Biochemist: The target is small ribosomal subunit protein bS20.

Its sequence is: MANIKSQIKRNRQNEKRRLRNKSVKSSLKTAIRKFHEAAETGDVEKATVLMRDAARKLDKAASKGVIHANQAANRKSAIAKRVASFSA

The starting binder is: ESRFARFFAGQEAANAEDMVEVVREFLAQGASEDDQRDLINAVYNQIMEMDDPEEIREYVDALERIAGDFSPELQRSIDETVAWYRREIEEAEQ

This is the structural model for those sequences.
């Protein structure tokens, strides 16, 4: 059983992790939104550039433990398929 | 605009049970694997926006209940993700 001092240290670490994760999540959300905006306009060149940026951020977020690797993989698959549909 | 379109556009469900309702209604229409992938991505986006561990737990628990409605490949991926979130919440509570 963890003592009170250990729980206090753990709670402070969890709070710092949450704040750091919030920054990473905000950056990822912006990257995904910009991708969707470009895809909606049909600008395939811009959407491709933004897809690559979002994919990098998804991978980085997964490596930092902000999201699960399956979340990153599933999202990357969806945005790549959307971009591929322009070229087909 | 339909409830599905708003959900996919990132408008949050009011609660975990509203999310379950939207997901099940969409899947009942005979969603393709790609549609199911888009649907779960929308759910993950909502969870990602949450800061409250109790709210995240409610959504994750609800997601576990409906994971079997997705394709077998997606169900396995979802189950792994649910288990991961549960570990993250437990760690945050210690």
């Amino acid at each position: 059983m963890a003592n009170i001092k250990s729980q206090i240290k753990r709670n402070r670490q969890n709070e710092k992790r949450r704040l750091r994760n919030k920054s990473v999540k905000s950056s990822l959300k912006t990257a995904i939104r910009k991708f969707h905006e470009a895809a909606e306009t049909g600008d395939v060149e811009k959407a491709t550039v933004l897809m690559r940026d979002a994919a990098r951020k998804l991978d980085k977020a997964a490596s930092k433990g902000v999201i699960h690797a399956n979340q990153a993989a599933n999202r990357k698959s969806a945005i790549a398929k959307r971009v591929a549909s322009f070229s087909a | 605009e339909s409830r599905f379109a708003r959900f996919f556009a990132g408008q949050e469900a009011a609660n975990a049970e509203d999310m379950v309702e939207v997901v099940r209604e969409f899947l009942a229409q005979g969603a393709s694997e790609d549609d199911q992938r888009d649907l779960i991505n929308a759910v993950y986006n909502q969870i990602m926006e949450m800061d409250d561990p109790e709210e995240i737990r409610e959504y994750v628990d609800a997601l576990e209940r409906i994971a079997g409605d997705f394709s077998p490949e997606l169900q396995r991926s979802i189950d792994e993700t649910v288990a991961w979130y549960r570990r993250e919440i437990e760690e945050a509570e210690q």

Structural biologist: Every structure and effect we discuss is a prediction, with no binding measurements behind it.

Biochemist: What does Y85T do to the binder?

Structural biologist: It is predicted to impair binding greatly. Y85, on the binder's fifth helix, rests against the target's Q71 and hydrogen-bonds to it. Threonine makes no lasting contact with the target, probably because it is too short to put its hydroxyl within reach. The starting design stays.

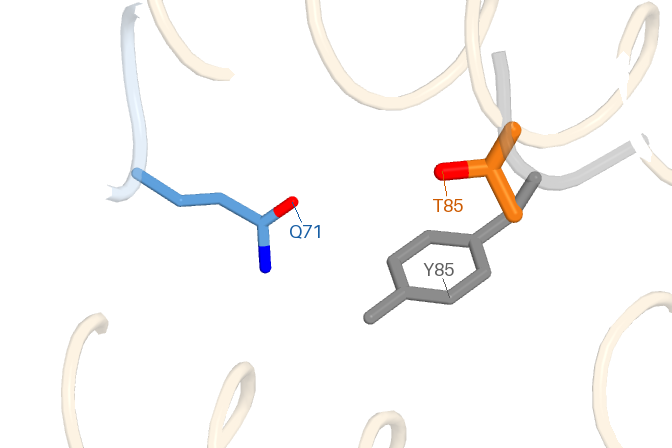
Y85T beside target Q71, with the old side chain in gray, the new one in orange and the target's residues in blue. Dashes in these pictures mark polar contacts in a single prediction; the text follows the consensus of the predictions, so the two can differ.

Biochemist: What about E49Q/Y85E?

Structural biologist: A severe impairment of binding is predicted. In the starting design, binder E49 on helix 3 forms a salt bridge with target K29. Glutamine removes that negative charge, while glutamate at 85 removes the ring lying against target Q71. The mutant cannot be placed reliably on the target, so its contacts are unknown.

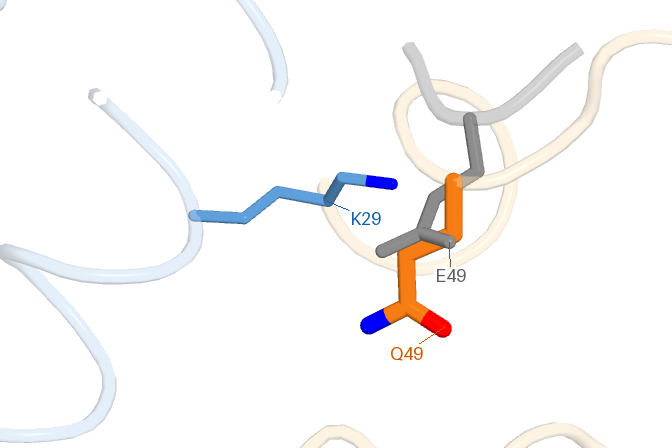
The binder's E49Q mutation, shown with target K29.

Biochemist: And L74M/Y85F?

Structural biologist: This pair is predicted to impair binding sharply, and it yields no trustworthy pose. Binder L74, on helix 5, only grazes target N74 in the starting design. Phenylalanine keeps the ring at 85 but lacks the hydroxyl for bonding to target Q71. That suggests the hydroxyl matters, though the methionine may share the blame.

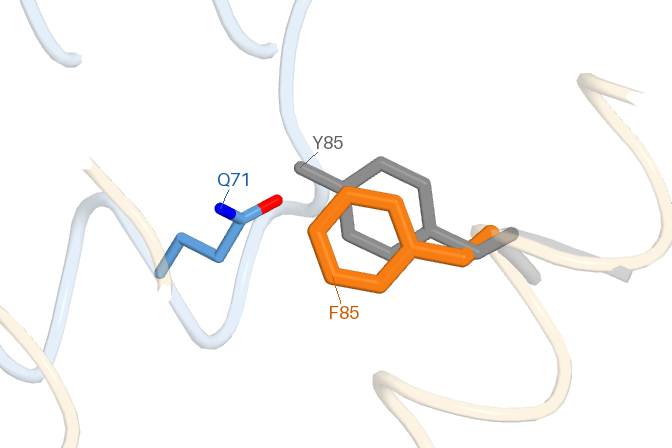
Y85F near target Q71, with the mutant laid onto the earlier design's pose.

Biochemist: How does E80S/A92D fare?

Structural biologist: Predicted binding is heavily impaired. Both positions lie on binder helix 5, where E80 hydrogen-bonds to target N70 and A92 just brushes target N14. Serine may be too short to reach N70, but without a dependable model of the complex, the two mutations cannot be disentangled.

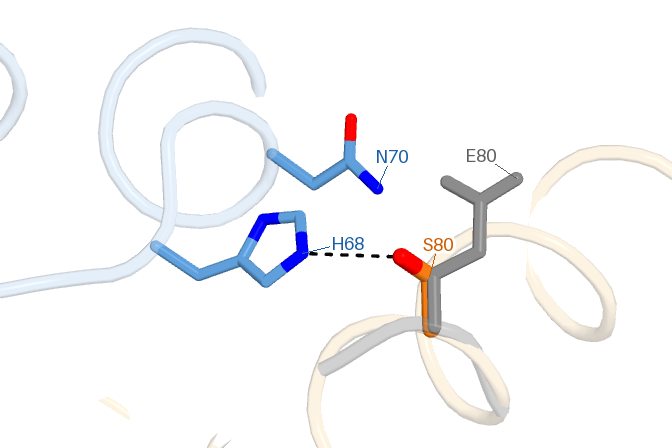
E80S on the binder, alongside target H68 and N70.

Biochemist: What happens with I40L?

Structural biologist: It is predicted to improve binding. Isoleucine and leucine alike make only glancing contact with target N74 from this spot on helix 3. Elsewhere, binder T81 now leans on target H68, while binder W84 loses contact with target V66. Moving the side-chain branch may let the helices settle differently, though that is an inference. This mutant becomes the best design so far.

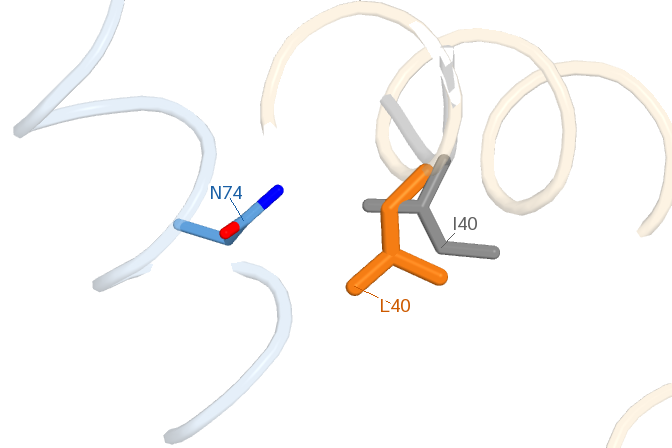
The binder's I40L mutation next to target N74.

Biochemist: With L40 in place, what does D34G/Y85W do?

Structural biologist: It is predicted to impair binding markedly. Binder D34, on helix 3, forms a salt bridge with target K81, which glycine hardly reaches. Tryptophan at 85 still lies against target Q71 but loses the hydrogen bond. Binder S77 gains a hydrogen bond to target N70, and binder W84 trades target G65 for V66, apparently without making up for those losses.

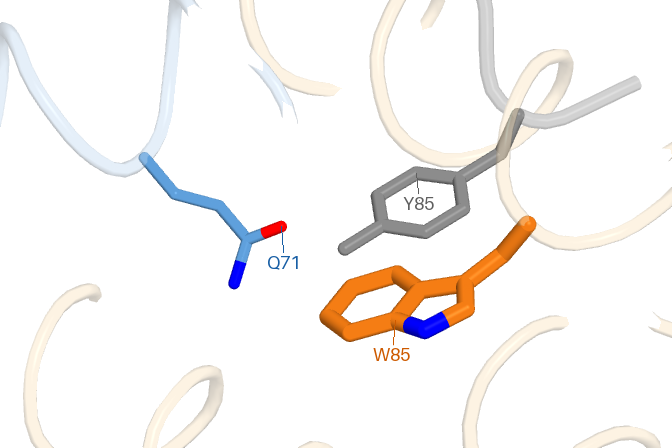
Y85W on the binder, shown with target Q71.

Biochemist: And Y85S/A92Q?

Structural biologist: Modelled binding is greatly impaired, with no reliable pose. Binder A92 has no persistent target contact in the best design so far, whereas Y85 holds target Q71. Given the threonine result, the small serine is the likelier cause, although this pair doesn't isolate it.

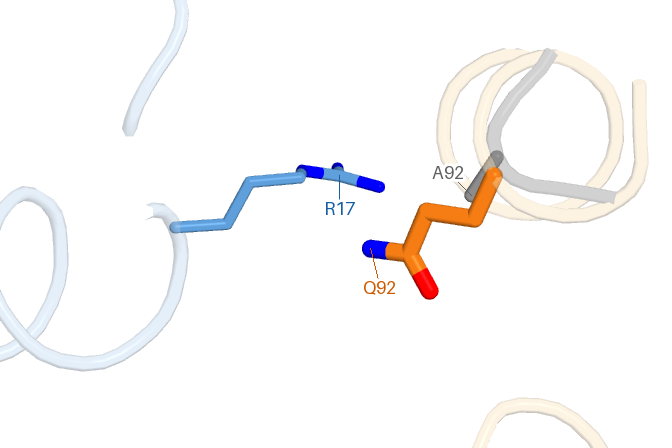
A92Q and target R17, with the mutant superimposed on the earlier design's pose.

Biochemist: What does M48D do?

Structural biologist: That single mutation is predicted to impair binding severely. Binder M48, on helix 3, nestles against target L28, K29 and I67, and its backbone hydrogen-bonds to target K25. No convincing complex emerges with aspartate. A short, charged side chain probably suits the greasy leucine and isoleucine surface poorly, even with lysines nearby.

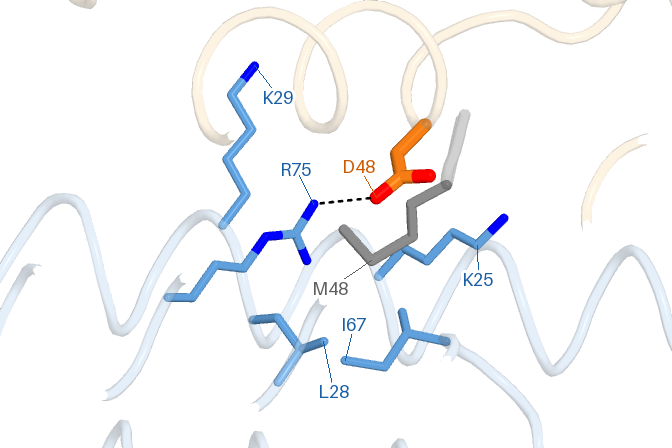
M48D among target K25, L28, K29, I67 and R75.

Biochemist: How about D38K?

Structural biologist: Predicted binding is essentially unchanged. Binder D38, on helix 3, only skims target A78, and lysine finds no steady partner, though binder S77 picks up a hydrogen bond to target N70. The position seems peripheral enough to tolerate a charge reversal. The mutation is not carried forward.

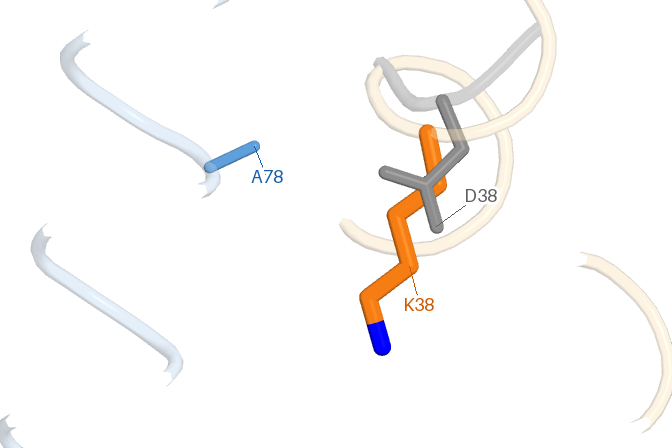
The binder's D38K mutation with target A78.

Biochemist: What comes of E1P/E58Q?

Structural biologist: Together they are predicted to improve binding. Position 1 is at the binder's N terminus and position 58 is on its fourth helix, and neither engages the target before or after. The contacts don't explain the gain. Both mutations join I40L in the best design so far.

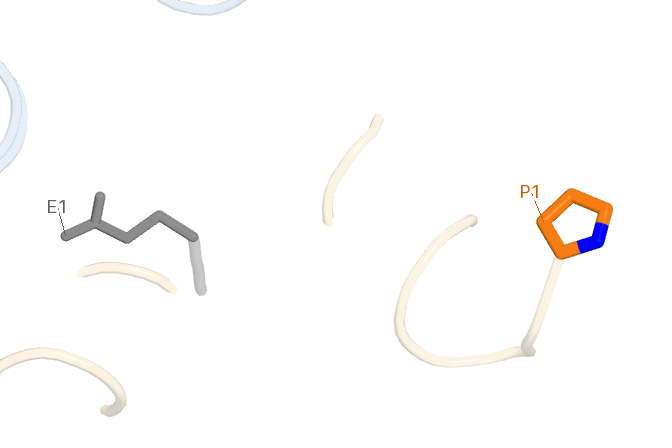
E1P, with the old binder laid onto the new pose and no target residue close enough to draw.

Biochemist: And L40Q/N41W?

Structural biologist: They are predicted to impair binding strongly. Binder N41, on helix 3, hydrogen-bonds to the backbone of target N74 and R75 and to the N74 side chain. Tryptophan replaces that network with packing against target L28, I32, L58 and R75, while position 40 stays marginal.

The neighbors change too. Binder R37 loses its backbone hydrogen bond to target N74, binder N45 its bond to target R75, and binder M48 its contact with target L28. New links form from binder D38 to target R75 and from binder S77 to target N74. The bulky ring plausibly disrupts a close polar fit, but L40Q may contribute.

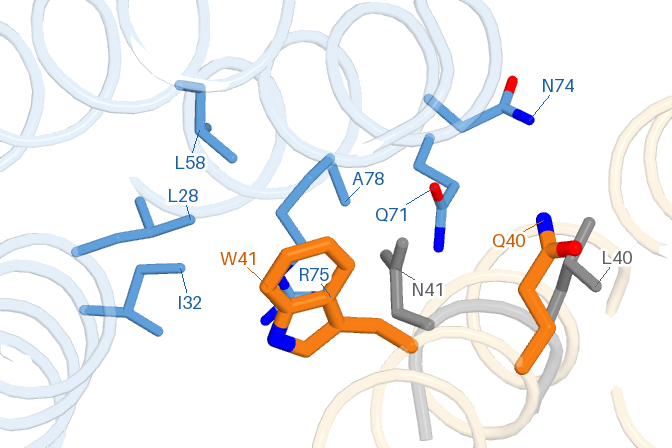
N41W and L40Q amid target L28, I32, L58, Q71, N74, R75 and A78.

Biochemist: What about M50D/E80R?

Structural biologist: The prediction is a large impairment of binding. In a binder loop, position 50 goes from brushing target K25 to making a backbone hydrogen bond with it. But arginine at 80 loses the bond to target N70, only grazing it and H68, and binder M48 slips off target K29. A positive charge may be unwelcome on so basic a target, though either mutation could be responsible.

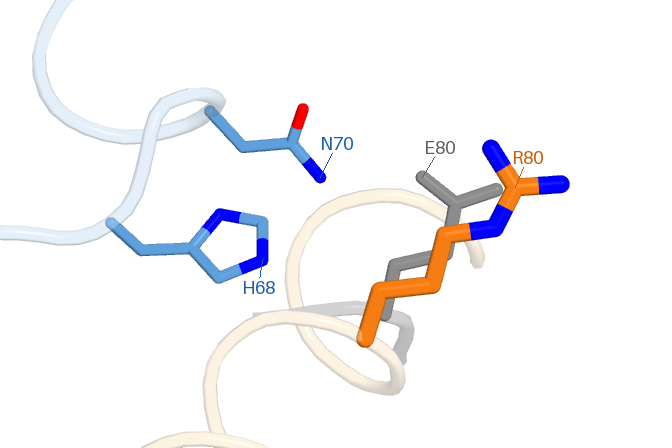
E80R on the binder, near target H68 and N70.

Biochemist: How does Y44L/E49R turn out?

Structural biologist: It is predicted to impair binding drastically, and its placement on the target is uncertain. Binder Y44, on helix 3, normally lies against target Q71, and leucine lacks its broad, flat ring. Arginine at 49 would face target K29 with a like charge where there was a salt bridge. Both are plausible costs.

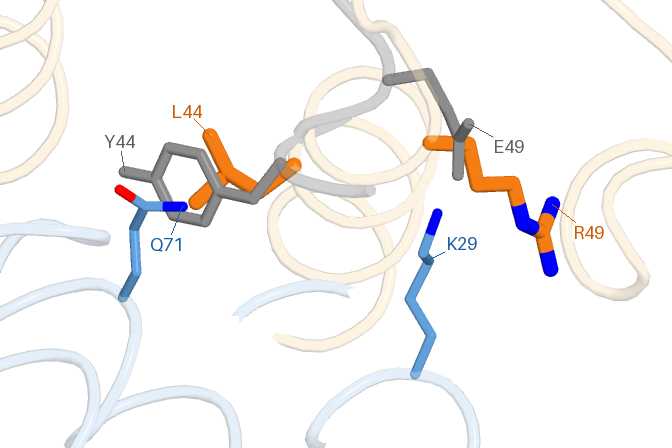
E49R and Y44L, shown with target K29 and Q71.

Biochemist: And D79L?

Structural biologist: It leaves predicted binding about where it was. Although position 79 adjoins E80 on binder helix 5, neither aspartate nor leucine keeps up any contact with the target, which fits the neutral result. The best design so far retains D79.

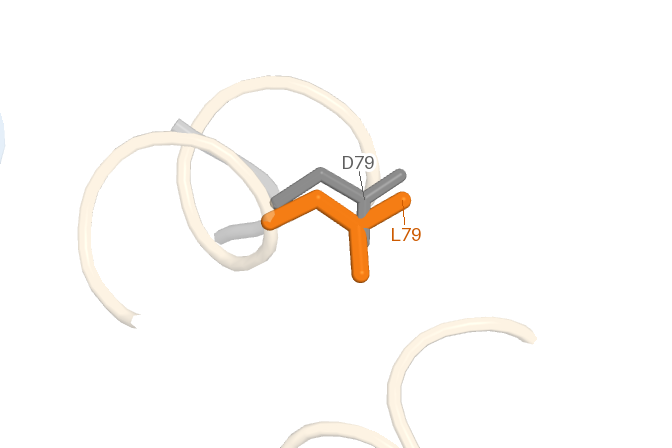
The binder's D79L mutation, with no target residue near enough to be drawn.

Biochemist: What does D34Q/E80N do?

Structural biologist: This mutant is predicted to impair binding substantially. Glutamine at 34 still rests on target K81 but cannot form the salt bridge. Asparagine at 80 loses the hydrogen bond to target N70 and scarcely reaches it or H68. Polarity alone seems insufficient at one or both positions, where charge or length may matter.

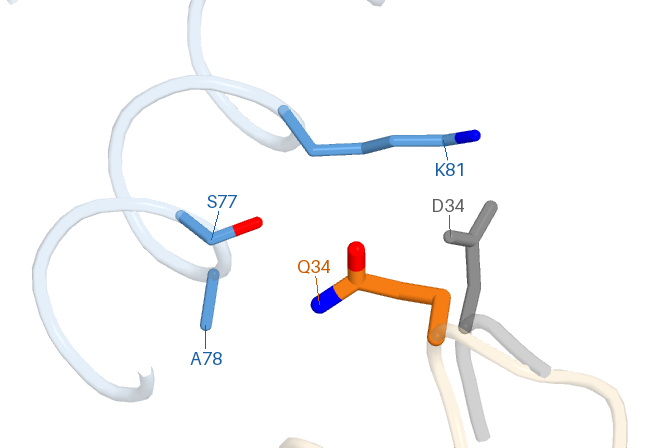
D34Q beside target S77, A78 and K81.

Biochemist: What about L40E/E49Q?

Structural biologist: Computed binding is badly impaired. Glutamate at 40 stays at the fringe of target N74, while glutamine at 49 gives up the salt bridge and barely meets target K29. Binder M48 also leaves K29, and binder W84 regains target V66. The lost charge pair is a reasonable suspect, but so is putting a charge in place of the hydrophobic L40.

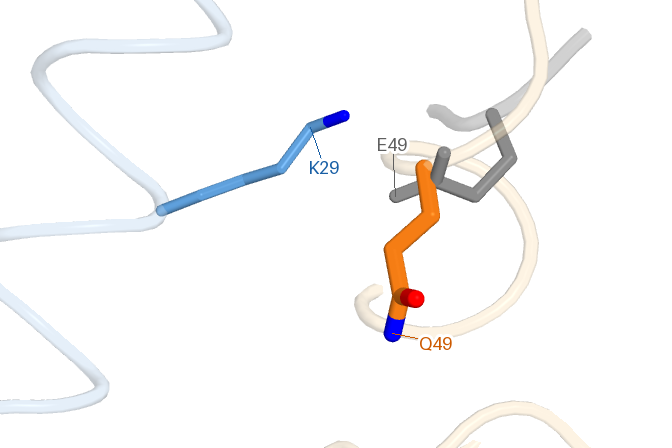
E49Q on the binder, drawn with target K29.

Biochemist: And G10E/N45M?

Structural biologist: The pair is predicted to improve binding. Position 10, on binder helix 1, has no stable target contact either way. On helix 3, N45 hydrogen-bonds to target R75, whereas methionine only brushes R75 and I32. Binder M48 also loses its packing against target L28 and K29, so the contacts don't account for the gain. Replacing glycine might steady helix 1, but neither mutation can be credited alone. Both are kept.

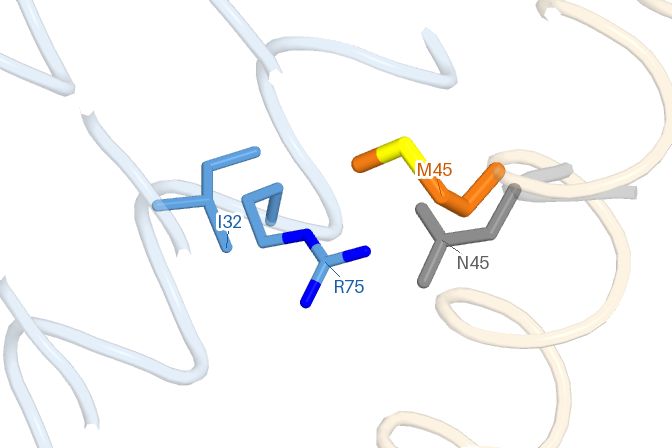
The binder's N45M mutation near target I32 and R75.

Biochemist: Which design is best overall?

Structural biologist: The one carrying E1P/G10E/I40L/N45M/E58Q, a combination predicted to improve binding greatly over the start, with a confidently modelled interface.

Its sequence is: PSRFARFFAEQEAANAEDMVEVVREFLAQGASEDDQRDLLNAVYMQIMEMDDPEEIRQYVDALERIAGDFSPELQRSIDETVAWYRREIEEAEQ

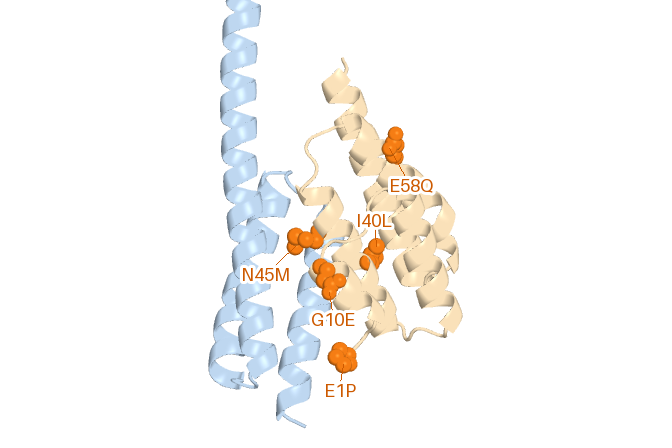
The whole final complex, with the target in pale blue, the binder in pale orange and the side chains that differ from the start as orange spheres.

Biochemist: So what does this target want from a binder?

Structural biologist: The predictions favor an interface carried by binder helices 3 and 5. On helix 3, that means acidic side chains at 34 and 49 to pair with target K81 and K29, and a compact amide at 41 to hydrogen-bond with target N74 and R75. Binder R37 also bonds to N74, Y44 offers a ring to target Q71, and hydrophobic M48 lies against target K25 and I67.

On helix 5, they favor tyrosine at 85, with both ring and hydroxyl for target Q71, and glutamate at 80, which joins binder S77 in bonding to target N70. Binder T81 and W84 cover the target loop around H68. Single mutations support the importance of M48 and Y85, while the case for the others rests on paired mutations or contacts alone.

The predictions argue against shrinking Y85 or putting aspartate at 48 and, less directly, against bulk at 41 or neutralizing or reversing the acids at 34, 49 and 80. They favor preserving those contacts and making changes at the interface's edge or beyond, as with leucine at 40.